Researcher: The target is Fas apoptotic inhibitory molecule 1 from Ecdysozoa, possibly only one domain of it: MTDKQDIVAHWSVPVHDRIYEIEFEHGTASGKRVIRVDGKEILRRNWMFSLVGKEIFDIGKFKCVINVEALGTFLYEYTLEVNGKSYEKFREEVAKKLKSWTTILDGQETRICLDKGTMDIWVNGQKMNTAGEFLEDGTKTHFEIGRNVCYVKATSSGNKKLGFIYQLYINNNEIITSDK
The binder is a nanobody, numbered straight along its chain, and it starts as: QVQLVESGGGSVQAGGSLRLSCAASGSTFSRLNMGWFRQAPGKEREGVAALSSSGTSSYYADSVKGRFTVSLDNAKNTVYLQMNSLKPEDTALYYCAALPIPIIPLRFPEYVDYWGQGTQVTVSA

This is the structural model for those sequences.
Amino acid sequence: MTDKQDIVAHWSVPVHDRIYEIEFEHGTASGKRVIRVDGKEILRRNWMFSLVGKEIFDIGKFKCVINVEALGTFLYEYTLEVNGKSYEKFREEVAKKLKSWTTILDGQETRICLDKGTMDIWVNGQKMNTAGEFLEDGTKTHFEIGRNVCYVKATSSGNKKLGFIYQLYINNNEIITSDK
Amino acid sequence: QVQLVESGGGSVQAGGSLRLSCAASGSTFSRLNMGWFRQAPGKEREGVAALSSSGTSSYYADSVKGRFTVSLDNAKNTVYLQMNSLKPEDTALYYCAALPIPIIPLRFPEYVDYWGQGTQVTVSA
């Protein structure tokens, strides 16, 4: 937020409880490196002898590495690794594991995130207490957001290999959102 | 591969309590979703309770809600089924199961990855 002239990269890292926003500054003459997470500076090097290399840092439980590689004179490539995987592969795996919905609830933008493997539910970063109900071909997972009565319905597609269909209901209305 | 061993079954009078245990072992144990099924004589196997690998999400059949509680002890790799206020209709062979997700479709027992051998629970009037 404070100095934008050397910001060279930005990554969004969506996880269960939040989306981490990572900014990276690099001074191509001084070797300056600054890492910010959600606007908060977590690492600063005002001068570096080497203009390339790695910066290792944590966001929550995730070990991250920013790689700075030279493409030519004063031309650099910046990449992020999350838990030893490229950023792109991490994003792909997250999309397979999580399903999220975004809606306006009681005047507030609300992100509801489901872990498909555990049926744990996060609402704007808060893990919810849930109560489960068996269906003939799946389950309902009930939770509350304030006075709103919510559930995720997970039903069999009819084929074990095709998995389950996940639908969010708030006050008995289905919430439909696009991934992204 | 995963091996599941149930214990804690037995005979009890109506109104009593039992705690079933399911010890799991294997190279990939630590993140399993675990469920309990039961089968009474002459009836189909039915889902009773399930617990996500995180221990946060639990599921119960309507017939046992409020009486049974499923829990996890990560240090012992053991899932428990605490059965309180037992009724004669709870008499069954109880099976522990490992699940791909904590959803137990009552009509699709083939979704179960691994079954235990079962432990008998008998509730007398």
């Amino acid at each position: 937020m404070t100095d934008k002239q050397d910001i060279v990269a930005h990554w969004s890292v969506p996880v269960h409880d939040r989306i981490y926003e990572i900014e990276f500054e690099h001074g191509t003459a001084s070797g300056k490196r600054v890492i910010r997470v959600d606007g908060k500076e977590i690492l600063r090097r005002n001068w570096m002898f080497s203009l390339v290399g790695k910066e290792i840092f944590d966001i929550g439980k995730f070990k991250c590495v920013i790689n700075v590689e030279a493409l030519g004179t004063f031309l650099y490539e910046y990449t992020l690794e999350v838990n030893g995987k490229s950023y792109e592969k991490f994003r792909e795996e997250v999309a397979k594991k999580l399903k999220s919905w975004t809606t306006i609830l009681d005047g507030q933008e609300t992100r509801i995130c489901l872990d498909k493997g555990t049926m744990d539910i996060w609402v704007n970063g808060q893990k919810m207490n849930t109560a489960g109900e068996f269906l003939e071909d799946g389950t309902k997972t009930h939770f509350e957001i304030g006075r709103n009565v919510c559930y995720v319905k997970a039903t069999s597609s009819g084929n074990k290999k095709l998995g389950f269909i996940y639908q969010l209901y708030i006050n008995n209305n289905e919430i439909i959102t696009s991934d992204k | 591969q995963v091996q599941l061993v149930e214990s804690g079954g037995g005979s009890v009078q109506a109104g009593g309590s039992l705690r079933l245990s399911c010890a799991a072992s294997g190279s990939t144990f630590s993140r399993l979703n675990m469920g309990w099924f039961r089968q009474a004589p002459g009836k189909e196997r039915e889902g009773v309770a399930a617990l996500s690998s995180s221990g946060t999400s639990s599921y119960y059949a309507d017939s046992v809600k409020g009486r049974f509680t499923v829990s996890l002890d990560n240090a012992k790799n053991t899932v428990y089924l605490q059965m309180n206020s037992l009724k004669p209709e709870d008499t069954a062979l109880y099976y522990c199961a490992a699940l791909p997700i904590p959803i137990i479709p009552l009509r699709f027992p083939e979704y179960v990855d691994y079954w235990g051998q079962g432990t008998q629970v008998t509730v007398s009037a």
Which part of the target does it face?

Modeller: A patch built mostly from strands and the loops between them. It has greasy spots at Met119, Phe134, Ala154 and Phe164, acids at Asp120, Glu133, Glu136 and Asp137, and basic Lys127, Lys140 and Lys160. Nothing here is measured: the structures are modelled, and effects on binding are judged in silico from how a model scores the interface.

Researcher: The first candidate carries one edit in the second binding loop (CDR2), serine 57 to asparagine. What does Ser57 touch?

Modeller: That can't be read, because the starting nanobody isn't placed with confidence. The edit is computed to be favorable, and it enters the parent sequence. Asn57 hydrogen-bonds to the backbone of the target's Thr118 and Met119 and to Asp120 and Thr130, and it rests against Met119. Its amide probably suits this polar edge better than a short hydroxyl.

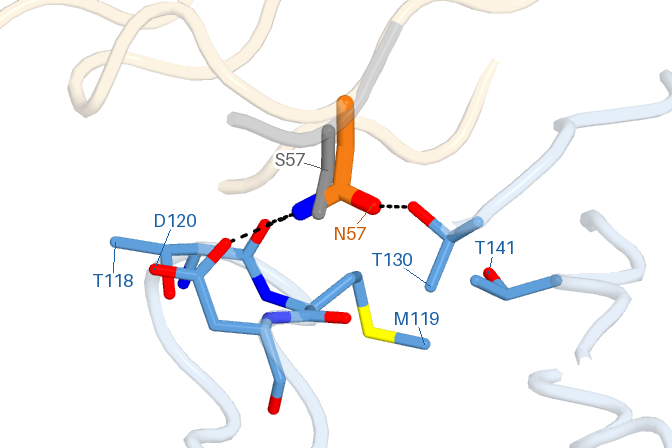
Serine 57 to asparagine, old side chain gray and new one orange, beside the target's Thr118, Met119, Asp120 and Thr130 in blue. Dashes in these pictures mark polar contacts in a single prediction; the discussion ignores those that don't recur across predictions.

Researcher: Next is tyrosine 59 to histidine, also in CDR2. Tyr59 lies against the target's Met119, Gly132, Glu133, Phe134 and Thr139 and hydrogen-bonds to Thr141.

Modeller: This edit, made alone, is computed to be strongly unfavorable, so the parent sequence stands. The model no longer places the complex reliably, and His59 has no contacts to report. A smaller, more polar ring likely covers this broad, partly greasy surface less well.

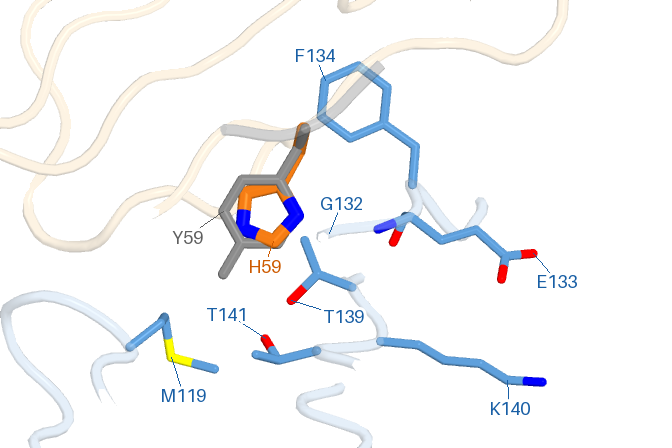
Tyrosine 59 to histidine, near the target's Met119, Glu133, Phe134, Thr139 and Thr141.

Researcher: Then asparagine 33 to threonine in CDR1, where Asn33's side chain hydrogen-bonds to the backbone of the target's Gly117.

Modeller: Computed to be unfavorable, and not kept. Again there is no trustworthy placement to read. Threonine is shorter and has no amide, so it may fail to replace that hydrogen bond.

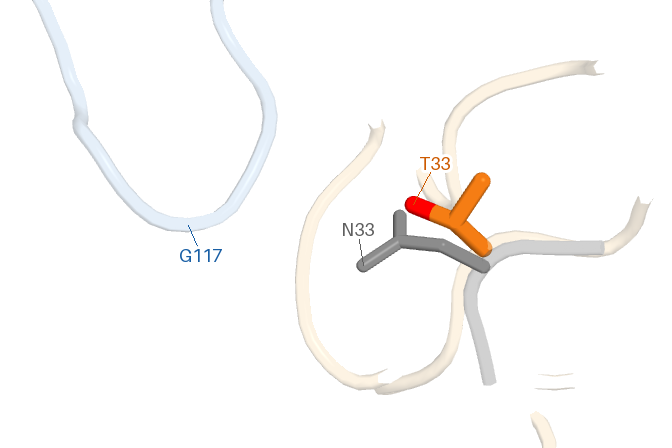
Asparagine 33 to threonine, near the target's Gly117.

Researcher: The fourth candidate has three edits: serine 58 to asparagine, isoleucine 103 to glutamate and isoleucine 104 to phenylalanine. Ser58 pairs backbone to backbone with the target's Gly132. In CDR3, Ile103 sits against Gly138, Thr139 and Phe164, and Ile104 against Phe134.

Modeller: Together they are computed to be strongly unfavorable, and the parent sequence is unchanged. The pose is lost, so no new contacts can be given. One suspect is Glu103, which puts a negative charge where a greasy side chain met Phe164, but the edits can't be separated.

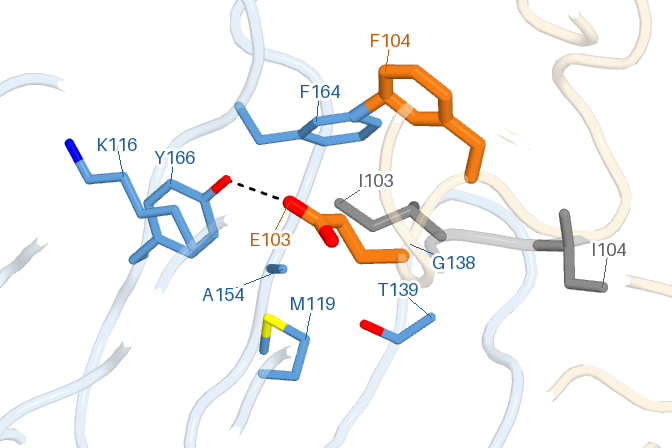
Isoleucine 103 to glutamate and isoleucine 104 to phenylalanine, near the target's Met119, Gly138, Thr139 and Phe164.

Researcher: Now proline 105 to leucine with arginine 107 to tyrosine, both in CDR3. Pro105 only grazes the target's Asp137 and Gly138, while Arg107 lies along Glu136 and forms a salt bridge with it.

Modeller: The pair is computed to be unfavorable and is dropped. Leu105 does gain contact with Asp137, Gly138 and Phe164, and the binder's Pro102 now meets Thr118. Tyr107 still touches Glu136 but, being uncharged, can't keep the salt bridge, which may be the larger loss.

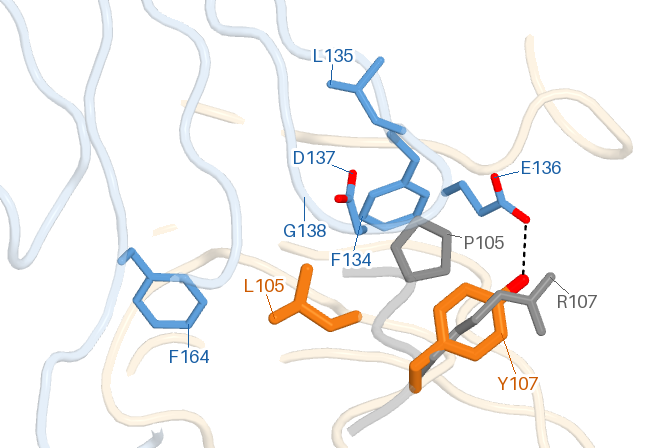
Proline 105 to leucine and arginine 107 to tyrosine, near the target's Glu136, Asp137, Gly138 and Phe164.

Researcher: Leucine 105 returns in the next candidate, alongside serine 54 to threonine and serine 58 to threonine. Ser54 touches the target's Thr118 and hydrogen-bonds to Asp120; Ser58 and Pro105 are as described.

Modeller: This one is computed to be neither favorable nor unfavorable, so the parent sequence stays. Thr54 keeps the bond to Asp120, Thr58 keeps its backbone pairing with Gly132, and Leu105 reaches Asp137, Ser156 and Phe164. Threonine also carries a hydroxyl, which probably makes both serine swaps mild.

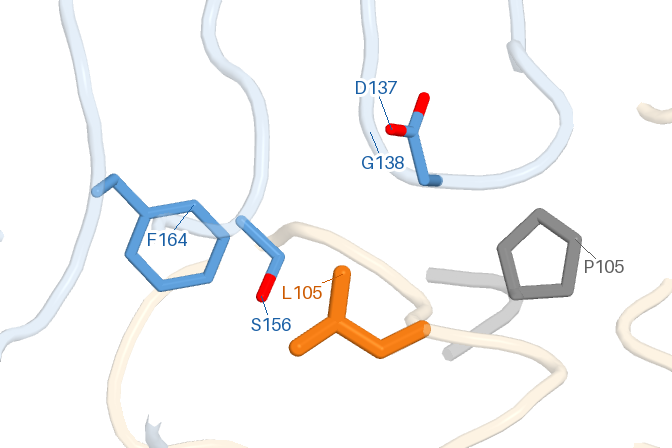
Proline 105 to leucine, with the old binder laid onto the new pose, near the target's Asp137, Gly138, Ser156 and Phe164.

Researcher: What about three neighbours in CDR3 at once: isoleucine 103 to leucine, isoleucine 104 to proline and proline 105 to glutamine? The old contacts are Gly138, Thr139 and Phe164 for Ile103, Phe134 for Ile104, and a light brush with Asp137 and Gly138 for Pro105.

Modeller: As a set they are computed to be favorable, and all three join the parent sequence. Leu103 pairs with Gly117 through the backbone and touches Thr118 and Met119. Pro104 settles against Met119, Ala154 and Phe164, and Gln105 against Phe164. Elsewhere, Lys65 gains a salt bridge with Glu133, Tyr59 reaches Thr141 and Arg107 reaches Phe134. Nonpolar Leu103 and Pro104 seem to suit this greasy ground, though no single edit can claim the gain.

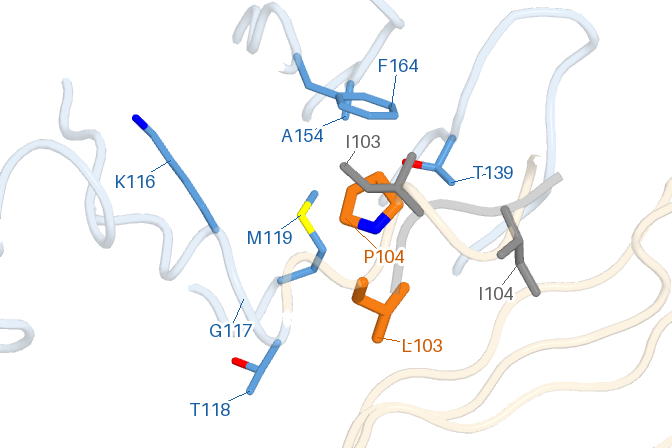
Isoleucine 103 to leucine and isoleucine 104 to proline, with the old binder laid onto the new pose, near the target's Gly117, Met119, Ala154 and Phe164.

Researcher: Against that new parent, alanine 50 to glutamine, serine 58 to methionine and tyrosine 111 to glutamine. Ala50 contacts the target's Phe134, Ser58 pairs with Gly132, and Tyr111 lies on Lys160.

Modeller: Computed to be unfavorable, and set aside. Gln50 still meets Phe134, but Met58 merely grazes Gly132, and Gln111 leaves Lys160 for a faint touch on Phe164. Lys65 also loses its salt bridge with Glu133. Glutamine lacks tyrosine's aromatic ring, a plausible part of the cost, but three edits are mixed here.

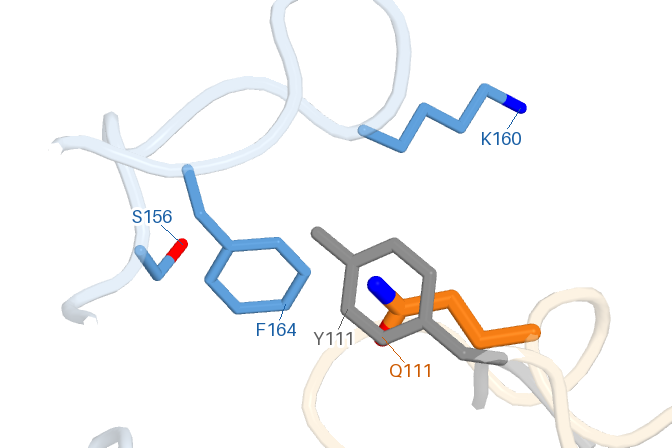
Tyrosine 111 to glutamine, near the target's Ser156, Lys160 and Phe164.

Researcher: The ninth candidate takes asparagine 57 back to serine, with serine 58 to lysine and glutamine 105 to leucine. Asn57 still has its hydrogen bonds to Thr118, Met119, Asp120 and Thr130, Ser58 its pairing with Gly132, and Gln105 its contact with Phe164.

Modeller: The combination is computed to be unfavorable, and the parent sequence holds. Ser57 keeps only the bond to Thr130, Lys58 retains the backbone pairing, and Leu105 finds no lasting contact. Serine's smaller polar group probably can't serve as many partners as asparagine's amide.

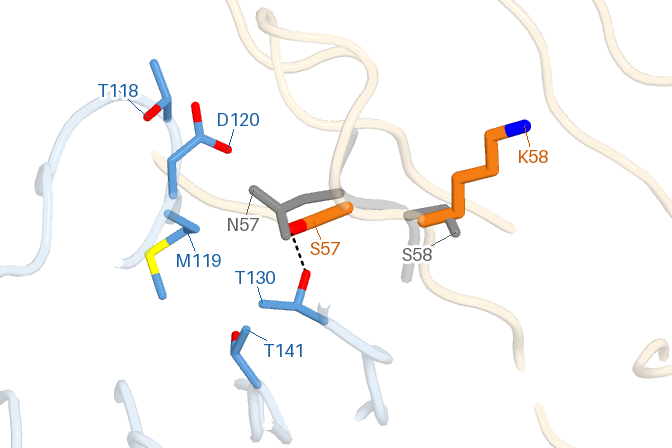
Asparagine 57 to serine and serine 58 to lysine, near the target's Thr118, Met119, Asp120 and Thr130.

Researcher: Now serine 54 to threonine with leucine 99 to valine. In this parent Ser54 touches Thr118 and Asp120 only lightly, and Leu99, in CDR3, has no lasting contact with the target.

Modeller: The two are computed to be favorable together, and both are carried forward. Their own contacts hardly change. Pro102 now meets Phe164 and Gln105 meets Lys160, while the binder's Asp62 comes near Glu133, a like charge. These contacts don't clearly explain the gain, nor show which edit matters.

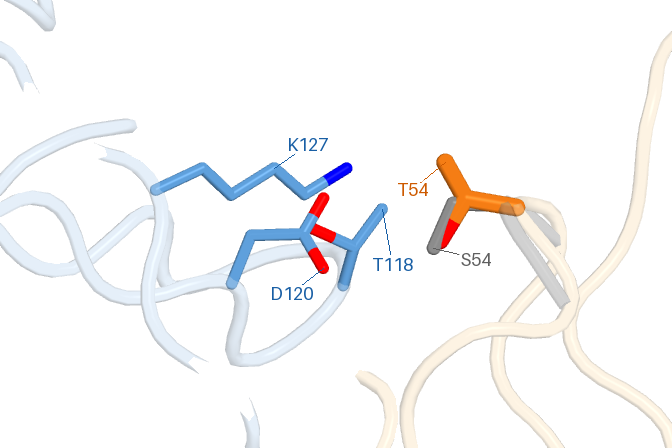
Serine 54 to threonine, near the target's Thr118, Asp120 and Lys127.

Researcher: Leucine 32 to tyrosine, threonine 56 to serine and serine 58 to threonine come next. Leu32, in CDR1, touches nothing steadily; Thr56 hydrogen-bonds to the target's Asp120; Ser58 pairs with Gly132.

Modeller: Computed to be neutral, so the parent sequence isn't altered. Tyr32 also stays free of the target, Ser56 keeps the bond to Asp120, and Thr58 keeps the pairing. Swapping one small hydroxyl residue for another likely changes little.

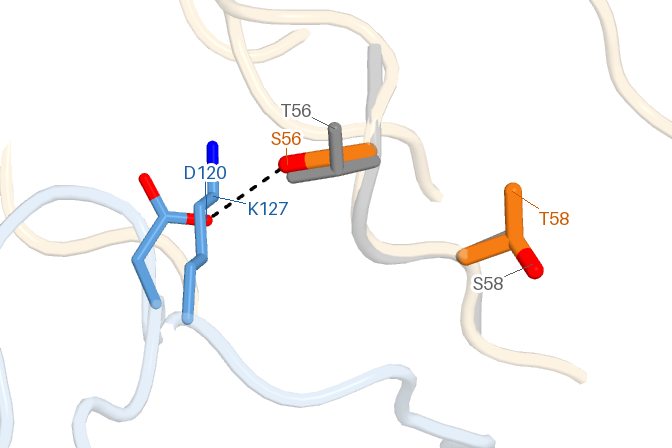
Threonine 56 to serine and serine 58 to threonine, near the target's Asp120 and Lys127.

Researcher: And asparagine 57 to phenylalanine, arginine 107 to tyrosine and tyrosine 111 to leucine? Asn57 bonds to Thr118's backbone, Asp120 and Thr130. Arg107 now spans Phe134, Leu135, Glu136 and Gly138, with its salt bridge to Glu136. Tyr111 lies against Asn159, Lys160 and Phe164 and hydrogen-bonds to Ser156 and around Lys160.

Modeller: That trio is computed to be strongly unfavorable, and none of it is kept. The complex can't be placed with confidence. All three edits remove polar or charged groups that have partners on the target, which may be why, but their shares are unknown.

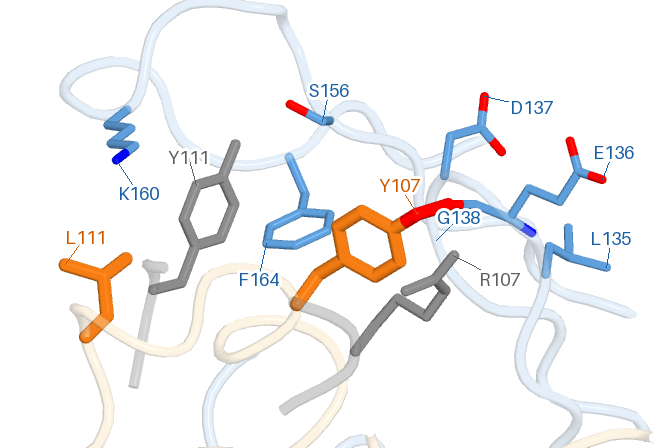
Arginine 107 to tyrosine and tyrosine 111 to leucine, near the target's Glu136, Ser156, Lys160 and Phe164.

Researcher: The same two CDR3 positions change again, as arginine 107 to glutamine and tyrosine 111 to serine, from the contacts just given.

Modeller: Also computed to be strongly unfavorable; the parent sequence remains. Here the pose can be read. Gln107 still meets Phe134 and Gly138 and bonds to the backbone of Leu135, Glu136 and Gly138, but its salt bridge is gone. Ser111 just skims Lys160 and Lys161. Lost charge at 107 and lost aromatic bulk at 111 are both likely contributors.

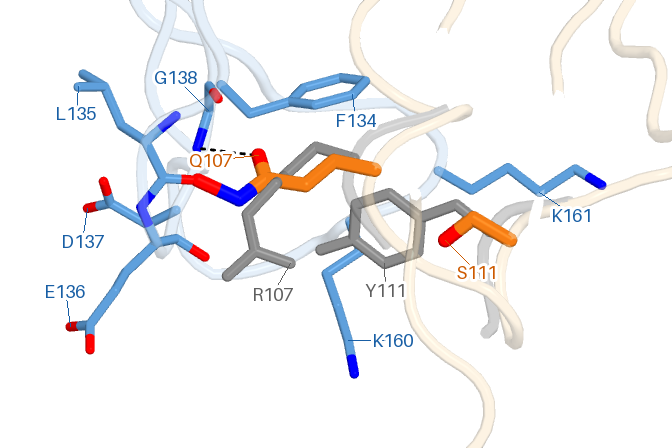
Arginine 107 to glutamine and tyrosine 111 to serine, near the target's Phe134, Glu136, Gly138 and Lys160.

Researcher: Does it help to pair asparagine 57 to lysine with arginine 107 to histidine? The old contacts are unchanged.

Modeller: This pair is computed to be strongly unfavorable too, and is left out. No dependable pose remains. Histidine is usually mostly uncharged at neutral pH, so it may hold Glu136 weakly, but Lys57 could be equally to blame.

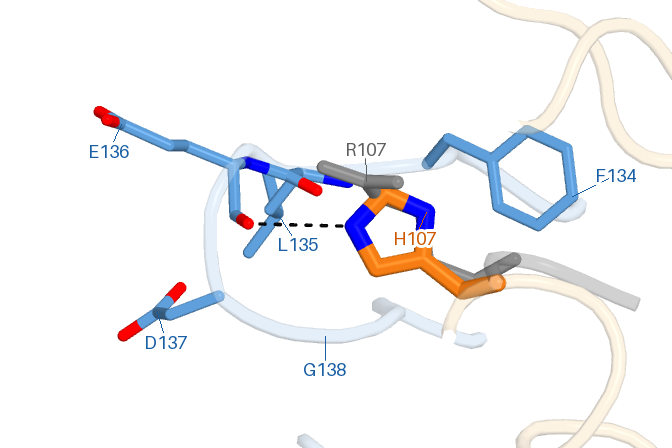
Arginine 107 to histidine, near the target's Phe134, Leu135, Glu136 and Gly138.

Researcher: Threonine 56 to serine and serine 58 to threonine now come without the change at 32. Thr56 bonds to Asp120, and Ser58 pairs with Gly132.

Modeller: The effect is computed to be neutral, and the parent sequence stays. Ser56 bonds to Lys127 this time instead of Asp120, while Thr58 keeps its pairing. A small hydroxyl can apparently use either partner.

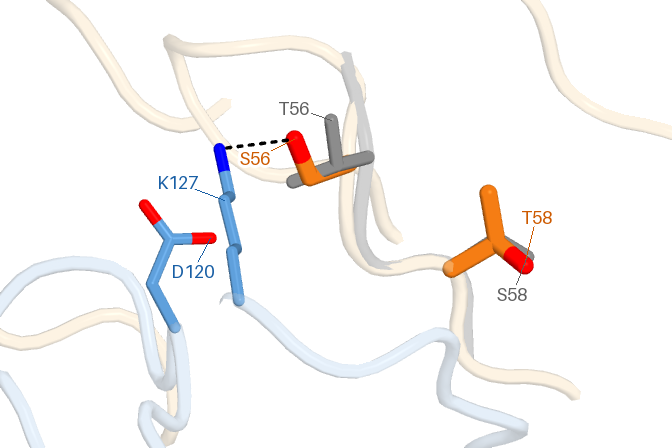
Threonine 56 to serine and serine 58 to threonine, near the target's Asp120 and Lys127.

Researcher: The last candidate combines threonine 28 to serine, phenylalanine 29 to valine and threonine 56 to serine. Thr28 and Phe29, in CDR1, have no steady contact, and Thr56 bonds to Asp120.

Modeller: Once more, computed to be neutral, with nothing carried forward. Ser28 and Val29 stay clear of the target, and Ser56 bonds to Lys127. Thr54 picks up a bond to Asp120, while Leu103 loses Met119. Edits away from the interface would be expected to matter little.

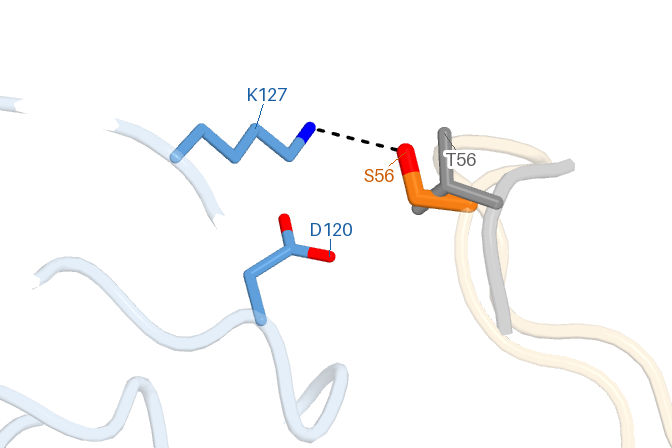
Threonine 56 to serine, near the target's Asp120 and Lys127.

Researcher: So which sequence is the overall best?

Modeller: The parent from the tenth candidate, with Thr54, Asn57, Val99, Leu103, Pro104 and Gln105. It is computed to be far more favorable than the start, and its pose is confident: QVQLVESGGGSVQAGGSLRLSCAASGSTFSRLNMGWFRQAPGKEREGVAALSSTGTNSYYADSVKGRFTVSLDNAKNTVYLQMNSLKPEDTALYYCAAVPIPLPQLRFPEYVDYWGQGTQVTVSA

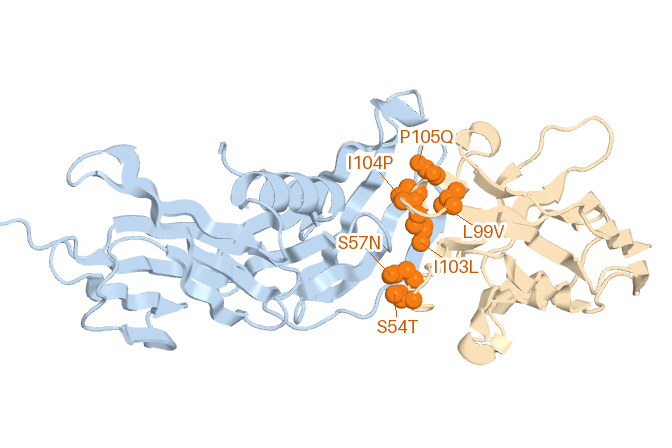
The whole final complex, target pale blue and binder pale orange, with the side chains that differ from the start as orange spheres.

Researcher: What, then, does this target want from a binder?

Modeller: The predictions favor a large aromatic at 59, since histidine alone costs a lot, and asparagine at 33 and 57. Asn57 gains by itself over serine; phenylalanine and lysine there appear only in losing combinations. They also favor arginine at 107, facing Glu136, and tyrosine at 111, beside Lys160 and Phe164. Every replacement tried at those two loses, though always with other edits.

At 103 to 105, leucine, proline and glutamine work as a set against Met119, Ala154 and Phe164; an acid at 103 is best avoided, with the doubt that it was never tested alone. Small hydroxyl residues suit 54, 56 and 58. At 58, asparagine, methionine and lysine occur only in losing mixtures. Positions 28, 29 and 32 touch nothing steadily and tolerate the changes tried, so they offer little to gain or lose.